Designing a minibinder for peptide-methionine (R)-S-oxide reductase

The target is a eukaryotic peptide-methionine (R)-S-oxide reductase, modelled with this sequence: MAAPGSVQKSEEEWRAVLSPEQFRILREKGTEPKFTGEYDKVFEEGVYNCSGCGTPLYKSTTKFDSGCGWPAFYEGLPGAINRSPDPDGRRTEITCAACGGHLGHVFKGEGHKVPTDERHCVNSVSVKLVPGKSTL

The starting design is a 72-residue minibinder: QSMEELLREIVRETYEQFQREGIVDFSFADFMFYVYMRIEGNPELKGYEKKELYILANRLAEEYLEEMRRLQ

Predicted structure:
Amino acid sequence: MAAPGSVQKSEEEWRAVLSPEQFRILREKGTEPKFTGEYDKVFEEGVYNCSGCGTPLYKSTTKFDSGCGWPAFYEGLPGAINRSPDPDGRRTEITCAACGGHLGHVFKGEGHKVPTDERHCVNSVSVKLVPGKSTL
Amino acid sequence: QSMEELLREIVRETYEQFQREGIVDFSFADFMFYVYMRIEGNPELKGYEKKELYILANRLAEEYLEEMRRLQ
């Protein structure tokens, strides 16, 4: 796992390496439309890395079908995910700990039958699946 | 009222609510959270294909917010 804050780039540097859509979501806190994301209904084995910096974020084994229209995970890899309350206090943003890329929001206590009772609601554009069994 | 007309109205109403409440420092994700809530609460929109609905909602919201920034 990359250390927190270990990947830092200027805005210009990010624009040079990210697609316009990736930049809008990862750096400008955008959102992909519900039900449209590449990984919404994908349950293939692998590890989901940050699409901006490549840091591993989620094992496929924590992915579940929440029905919300975005990929959902119940737990991130150790140290990979930062949480920050939104300014209005109603939701909690989740970001890649290494580069600060916006992933989405985490929700707690919704009664899902998963070990953590958490839903990390993540934009597909923010992650990239690396297929195959994980040794992490 | 067409799907597009309904969505434009929802986007405008959401923006006007943010204005009335003094919410000025918001992300696109913050704005769309409330747009989606209005969509899901509108029975006239239940008959449309969901992907088409949300794609158009995002596009119309992006256009609207960009226009509002230019007017300021």
């Amino acid at each position: 796992m990359a250390a927190p804050g270990s990947v830092q780039k200027s805005e210009e540097e990010w624009r040079a390496v990210l697609s316009p859509e990736q930049f809008r979501i990862l750096r400008e806190k955008g959102t992909e439309p519900k039900f449209t994301g590449e990984y919404d209904k994908v349950f293939e084995e692998g590890v989901y890395n940050c699409s901006g910096c490549g840091t591993p974020l989620y094992k496929s084994t924590t992915k579940f079908d929440s029905g919300c229209g975005w990929p959902a995970f119940y737990e991130g890899l150790p140290g990979a995910i930062n949480r920050s309350p939104d300014p209005d206090g109603r939701r909690t943003e989740i970001t890649c700990a290494a580069c600060g890329g916006h992933l989405g929001h985490v929700f707690k206590g919704e009664g899902h039958k998963v070990p953590t009772d958490e839903r990390h609601c993540v934009n597909s554009v923010s992650v990239k699946l690396v297929p195959g069994k994980s040794t992490l | 009222q067409s799907m597009e007309e309904l969505l434009r109205e929802i986007v405008r109403e959401t923006y006007e609510q943010f204005q009335r409440e003094g919410i000025v420092d918001f992300s696109f994700a913050d704005f769309m959270f409330y747009v989606y809530m209005r969509i899901e609460g509108n029975p006239e929109l239940k008959g449309y294909e969901k992907k088409e609905l949300y794609i158009l909602a995002n596009r119309l919201a992006e256009e609207y917010l960009e226009e509002m920034r230019r007017l300021q």

The site on the target consists mostly of loops. One stretch runs from Lys29 to Thr36, and another presents Asp86, Pro87, Asp88, Arg90 and Arg91. Trp70 and His102 also lie in loops, while His105 and Phe107 lie in strands. All structures and binding effects described here are computed rather than measured. Each variant is built on and compared with the current lead, the best design so far, which is initially the starting design.

What happens when the binder takes Ser27→Asp, in the loop before helix 2, and Asp30→Gln, in that helix? Predicted affinity falls sharply. In the starting design, Ser27 rests against target Lys29, while Asp30 forms a salt bridge with target Arg91 and lies near the like charge of target Asp86. The variant cannot be placed reliably on the target, so its contacts are unknown, and neither replacement can be singled out.

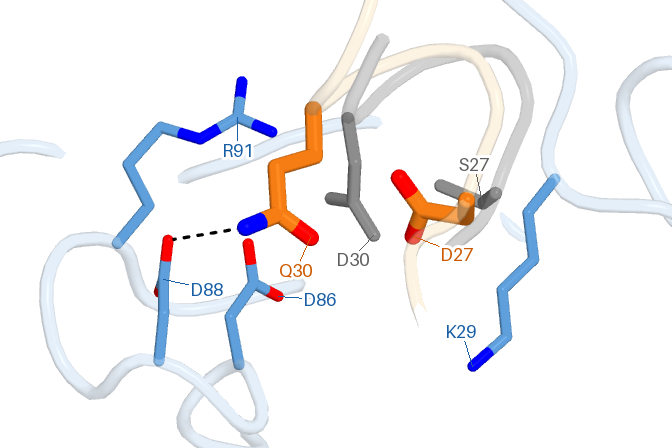
Ser27→Asp and Asp30→Gln are shown near target Lys29, Asp86, Asp88 and Arg91, with old side chains gray, new ones orange and target residues blue. The close-ups each come from a single predicted structure, whose polar contacts are dashed; the text follows the consensus of the predictions, so the two can differ.

How does Ser27→Tyr fare alongside Asn58→Val in helix 3? The pair ranks far worse, with no dependable bound structure. Tyrosine puts a large ring where a small serine meets target Lys29, and valine lacks the amide with which Asn58 hydrogen-bonds to the backbone of target Thr31. Either change could contribute.

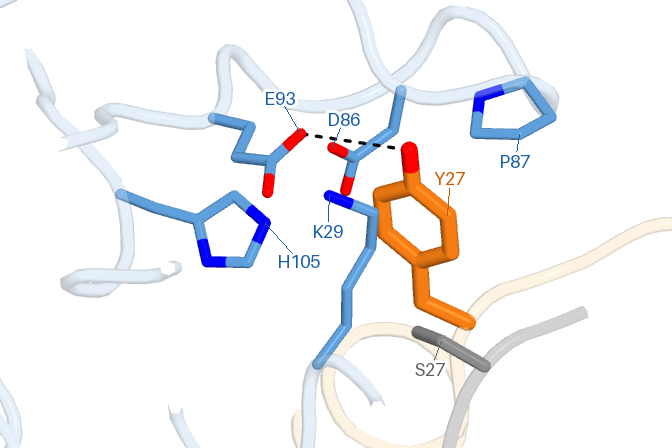
Ser27→Tyr is shown with target Lys29, Asp86, Pro87, Glu93 and His105.

What does Phe33→His do in helix 2? Predicted affinity stays about the same, so the starting design remains the current lead. Both rings lie against target Arg91, and histidine adds a hydrogen bond to it. An extra hydrogen bond need not pay off, perhaps because both partners give up bonds to water to form it.

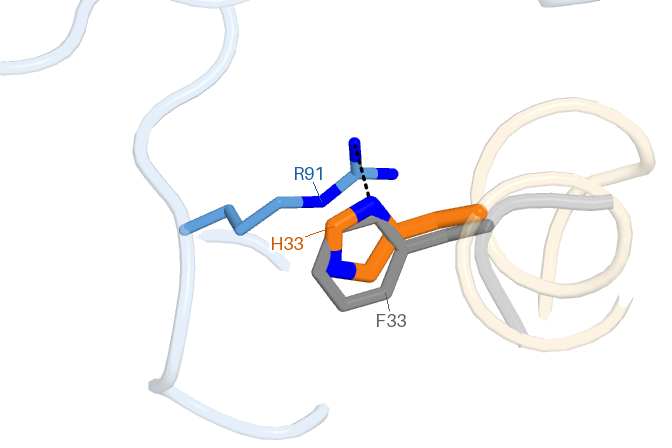
Phe33→His is shown beside target Arg91.

And Tyr36→Asp, farther along helix 2? This replacement is expected to reduce affinity. Tyr36 leans against target Lys34 and Trp70, whereas the variant's placement is uncertain. Aspartate might seem a natural partner for lysine, but it probably cannot stand in for the broad surface of the ring.

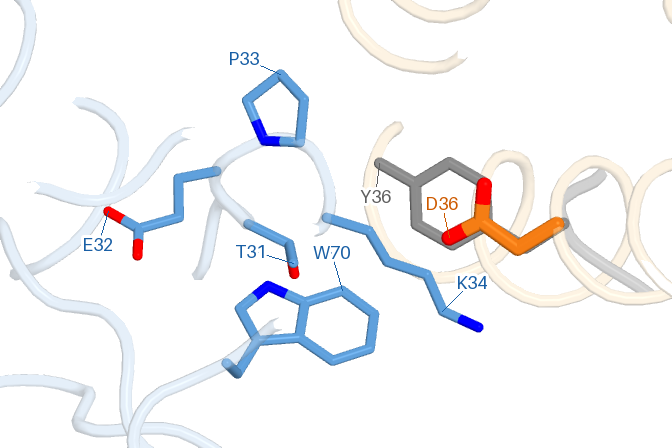
Tyr36→Asp is shown with target Thr31 to Lys34 and Trp70.

What does Asn58→Val do on its own? It brings a large predicted loss. Asn58 touches target Pro33 as well as bonding to the Thr31 backbone, and with valine no reliable complex emerges. Valine is similar in size, but its side chain cannot form hydrogen bonds, which suggests that this polar link helps anchor helix 3.

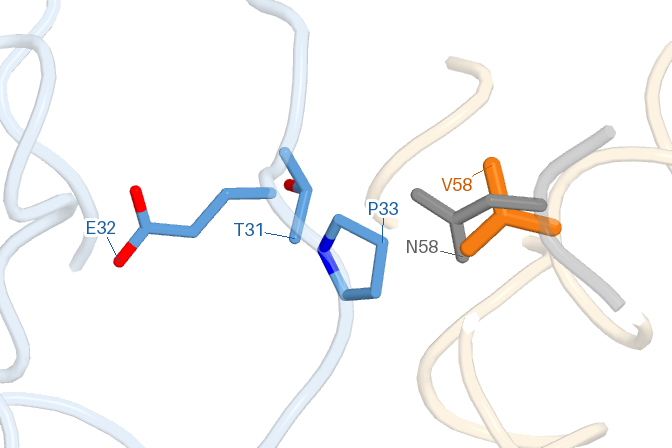
Asn58→Val is shown beside target Thr31, Glu32 and Pro33.

What if Ala29→Ser, near the start of helix 2, accompanies Phe33→His? Predicted affinity rises, and both replacements enter the current lead. Like alanine, Ser29 uses its backbone to hydrogen-bond with the backbone of target Lys29 and with target Arg91. His33 rests on Arg91 as phenylalanine does, so the contacts do not explain the gain. Since histidine alone makes little difference, the benefit probably comes from serine or from the combination.

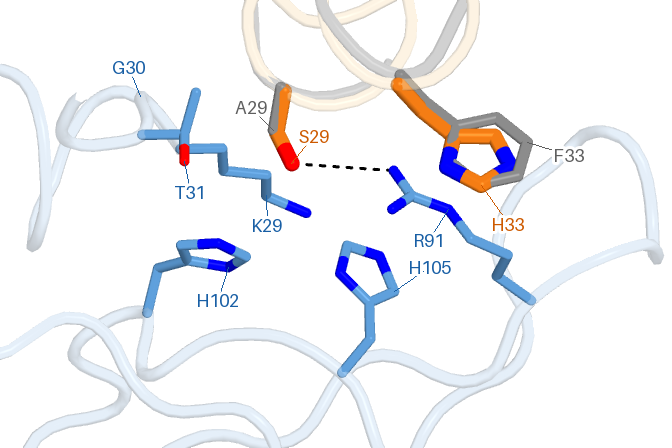
Ala29→Ser and Phe33→His are shown with target Lys29 to Thr31, Arg91, His102 and His105.

How does the design respond to Asp30→Leu? The result is a large predicted gain, and Leu30 joins Ser29 and His33 in the current lead. Leucine gives up the salt bridge and instead nestles against target Asp86, Pro87, Asp88 and Arg91. Elsewhere, binder Ile23 now reaches target Pro87 and Asp88, and binder Ser29 gains a hydrogen bond to target His102 while losing its backbone bond to Arg91. Better packing and relief from repulsion by Asp86 plausibly outweigh the lost bridge. Even a charged loop offers nonpolar surface, through its proline ring and side-chain carbons.

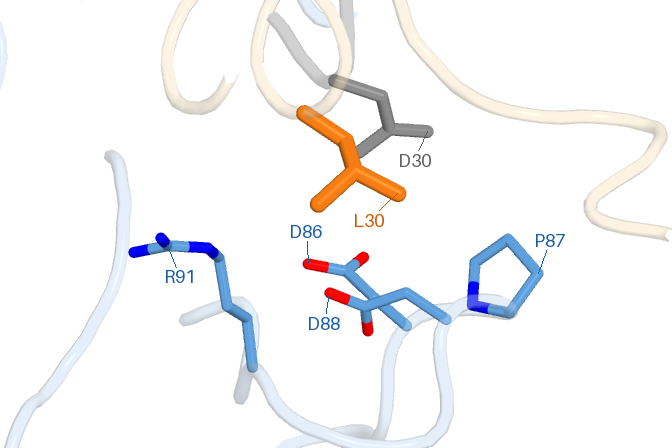
Asp30→Leu is shown with target Asp86, Pro87, Asp88 and Arg91.

What comes of Glu21→Arg in helix 1 together with Tyr54→Ile in helix 3? This variant ranks far worse, and its position on the target is unresolved. In the current lead, Glu21 only grazes target Arg90, while Tyr54 lies across target Lys34 and Phe35. Losing that aromatic surface could be costly, as could bringing a positive charge near Arg90, but the two effects cannot be separated.

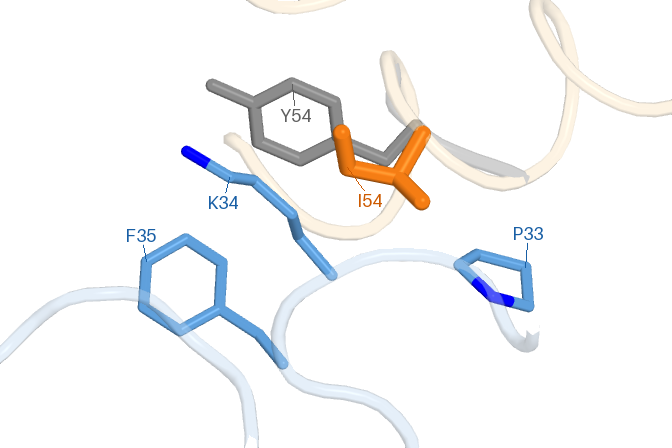
Tyr54→Ile is shown near target Pro33, Lys34 and Phe35, with the variant overlaid on the earlier design's pose.

What about Ser29→Tyr with Glu40→Val, both in helix 2? Together they are expected to reduce affinity greatly. Ser29 sits against target His102 with its backbone bonded to target Lys29, and Glu40 forms a salt bridge with target Lys34. Tyrosine may crowd a close approach, and valine cannot pair with a charge, though no trustworthy bound structure is available to check either idea.

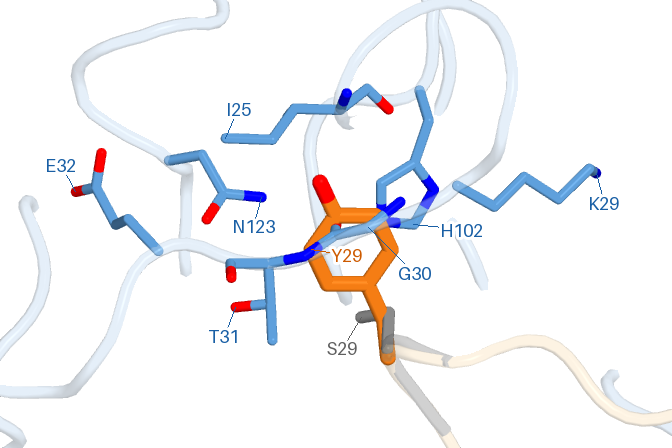
Ser29→Tyr is shown near target Lys29 to Glu32, His102 and Asn123, with the variant overlaid on the earlier design's pose.

How do Phe28→Tyr in helix 2 and Lys51→Tyr in helix 3 fare? Predicted affinity drops steeply, and the binding arrangement becomes uncertain. In the current lead, Phe28 covers target Gly30 and Thr31, and Lys51 touches target Thr36. The added hydroxyl might fit poorly against the loop, or a rigid ring might be a poor substitute for flexible lysine.

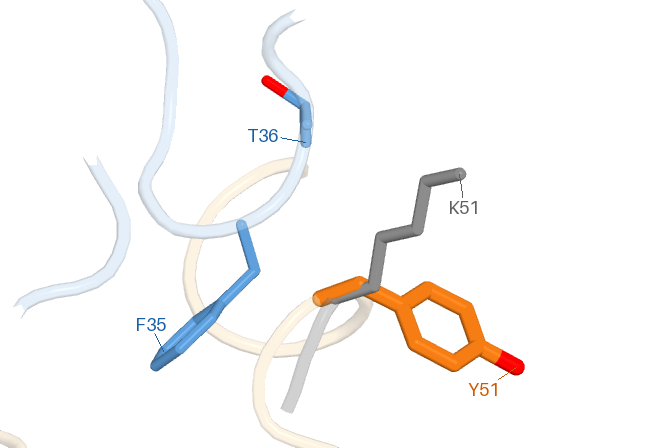
Lys51→Tyr is shown near target Phe35 and Thr36, with the variant overlaid on the earlier design's pose.

What follows from combining Leu30→Thr and His33→Leu? The predicted loss is large. In the current lead, Leu30 fits against the target loop around Pro87, while His33 contacts target Arg91 and Phe107 and hydrogen-bonds to target His105. Neither new residue keeps a consistent contact with the target. The pair reverses a pattern of nonpolar and polar side chains that may suit this patch, although each replacement's share is unknown.

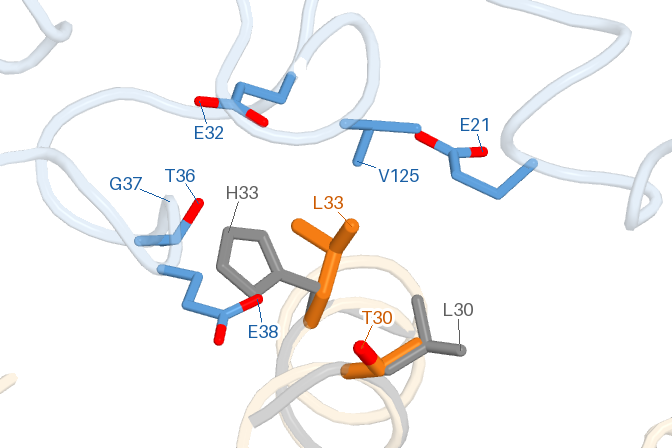
Leu30→Thr and His33→Leu are shown with target Glu21, Glu32, Thr36 to Glu38 and Val125, with the old binder overlaid on the new pose.

What happens with Ser27→Asp when its partner is Glu62→Asp in helix 3? The variant ranks far worse. Binder position 62 has no lasting target contact before or after. Asp27 still touches target Lys29, but it brings a negative charge close to target Asp86 and Glu93. Binder Ile23 also leaves target Pro87 and Asp88, and Ser29 trades its bond to target His102 for the earlier backbone bond to Arg91. Repulsion at position 27 is a plausible cause, though no variant tests this replacement alone.

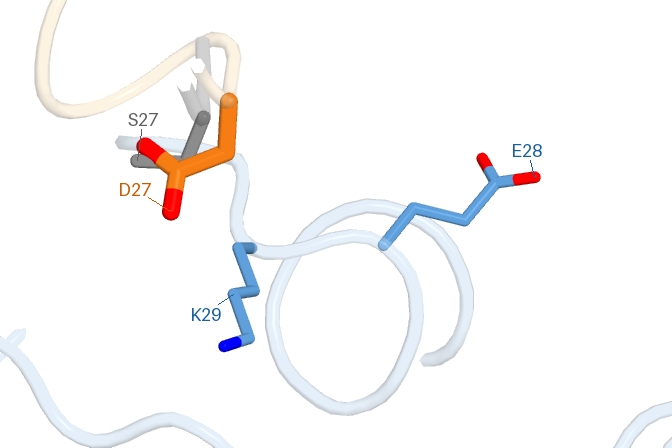
Ser27→Asp is shown beside target Glu28 and Lys29.

What is the effect of Tyr34→Trp in helix 2? Predicted affinity falls. In the current lead, Tyr34 hydrogen-bonds to target Asp88 and Arg90 and lies against Asp88 and Arg91. Tryptophan keeps a bond to Asp88, but it simply rests on Arg90 and no longer meets Arg91. Tyrosine's hydroxyl can both donate and accept hydrogen bonds, which may suit these mixed charges better than tryptophan's NH, a donor only.

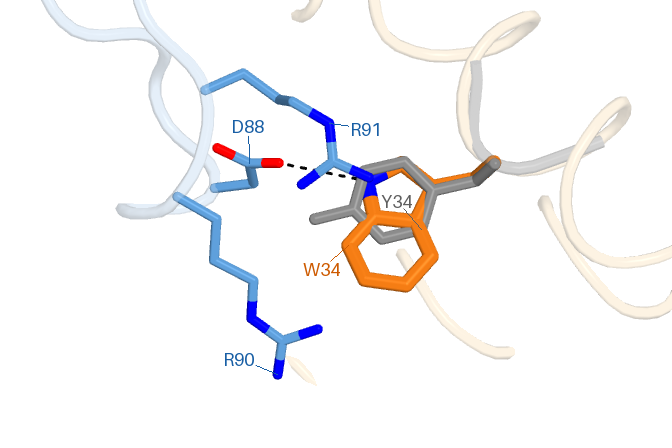
Tyr34→Trp is shown with target Asp88, Arg90 and Arg91.

How does the reversion His33→Phe fare with Asn58→Gln? It gives a large predicted loss and no convincing placement on the target. Phenylalanine cannot make histidine's hydrogen bond to target His105. Glutamine retains an amide, but its extra carbon may misalign that group with the backbone of target Thr31. Either or both could matter.

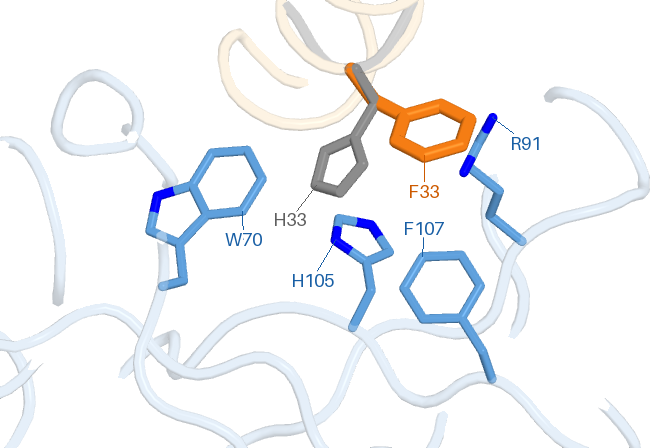
His33→Phe is shown near target Trp70, Arg91, His105 and Phe107, with the variant overlaid on the earlier design's pose.

And Tyr36→Asn? This replacement is expected to reduce affinity substantially. Where tyrosine sits against target Lys34 and Trp70, asparagine only brushes them. Since both neutral asparagine and charged aspartate rank worse than tyrosine, lost reach and ring surface make a likelier explanation than charge.

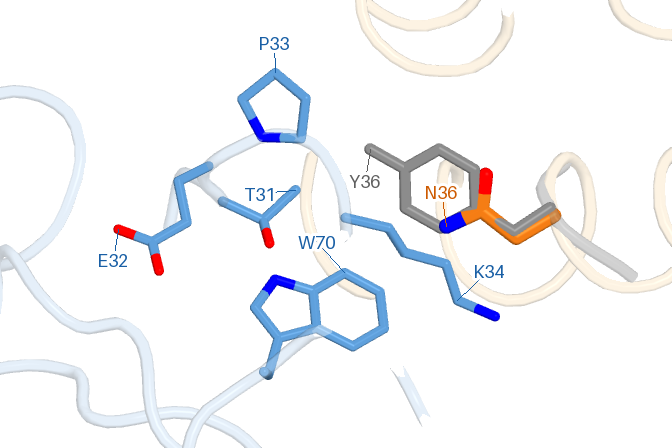
Tyr36→Asn is shown with target Thr31 to Lys34 and Trp70.

What does Leu30→Ile, an exchange of isomers, do? Predicted affinity falls a long way. Isoleucine keeps the contacts with target Asp86, Pro87 and Asp88 but loses Arg91. Binder Ile23 also parts from target Pro87, and Ser29 loses both its hydrogen bond and its packing with target His102. Branching closer to the backbone may shift how helix 2 sits, suggesting that shape matters here as well as nonpolar character.

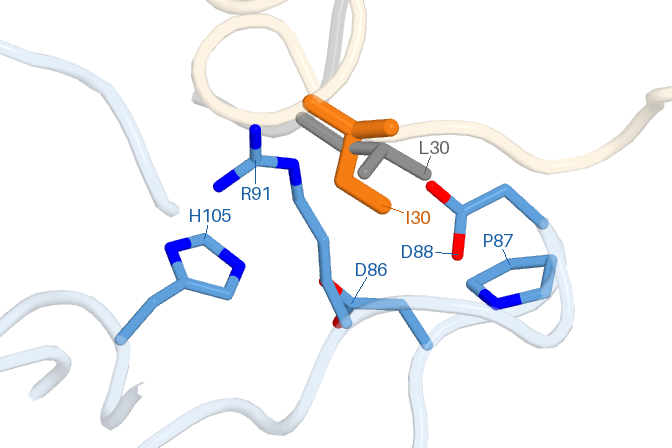
Leu30→Ile is shown with target Asp86, Pro87, Asp88, Arg91 and His105.

How does Asn58→Tyr compare with the current lead? It ranks far worse, and its bound position cannot be established. Tyrosine can form hydrogen bonds, but its hydroxyl lies much farther out than asparagine's amide. Taken with the valine and glutamine variants, this suggests that target Thr31 and Pro33 favor a short polar partner with a particular geometry.

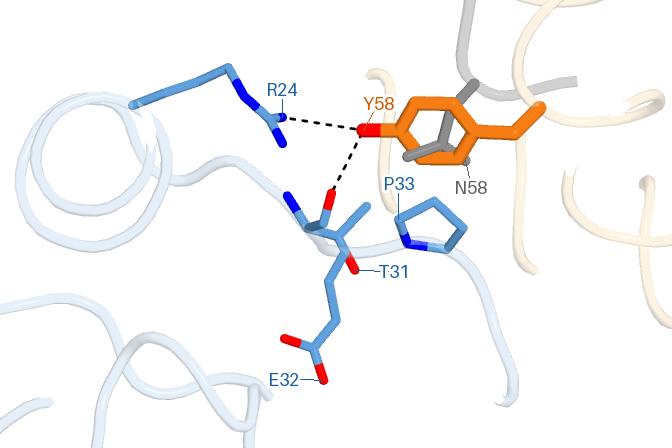
Asn58→Tyr is shown with target Arg24, Thr31, Glu32 and Pro33.

The best design overall carries Ala29→Ser, Asp30→Leu and Phe33→His. It ranks far better than the starting design, and its interface is predicted with confidence.

Its sequence is: QSMEELLREIVRETYEQFQREGIVDFSFSLFMHYVYMRIEGNPELKGYEKKELYILANRLAEEYLEEMRRLQ

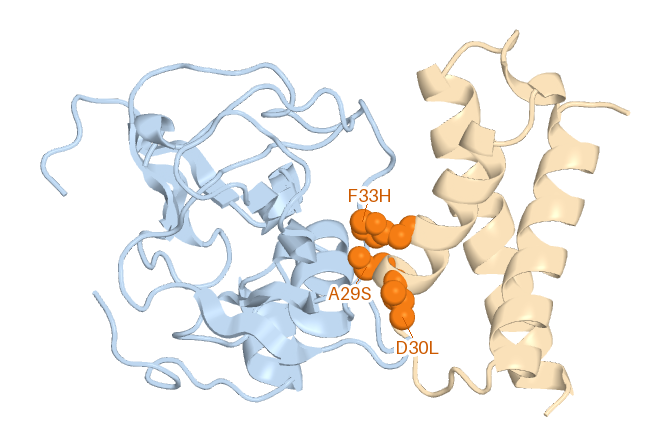
The whole final complex is shown with the target pale blue, the binder pale orange and the side chains that differ from the start as orange spheres.

Against this target, the predictions favor a binder whose helix 2 spans the two main loops. The clearest preference is for leucine at binder position 30, facing target Asp86 to Asp88 and Arg91, with binder Ile23 alongside. Tyrosine is favored at position 34, where it bonds to target Asp88 and Arg90, and at position 36, where its ring meets target Lys34 and Trp70. A small serine at 29 and histidine at 33, which bond to target His102 and His105 respectively, are supported as a pair. On helix 3, the predictions favor the short amide of Asn58 against the backbone of target Thr31.

Binder Ser27, Phe28, Glu40, Lys51 and Tyr54 also line the interface and appear worth keeping, although they are changed only in paired replacements. Met32 and Ile55 add nonpolar contacts that go untested. The predictions argue against aspartate or isoleucine at 30, tryptophan at 34, short polar side chains at 36, and valine or tyrosine at 58. More tentatively, they disfavor bulky rings at 27 and 29 and a negative charge at 27, close to the target's Asp86 and Glu93.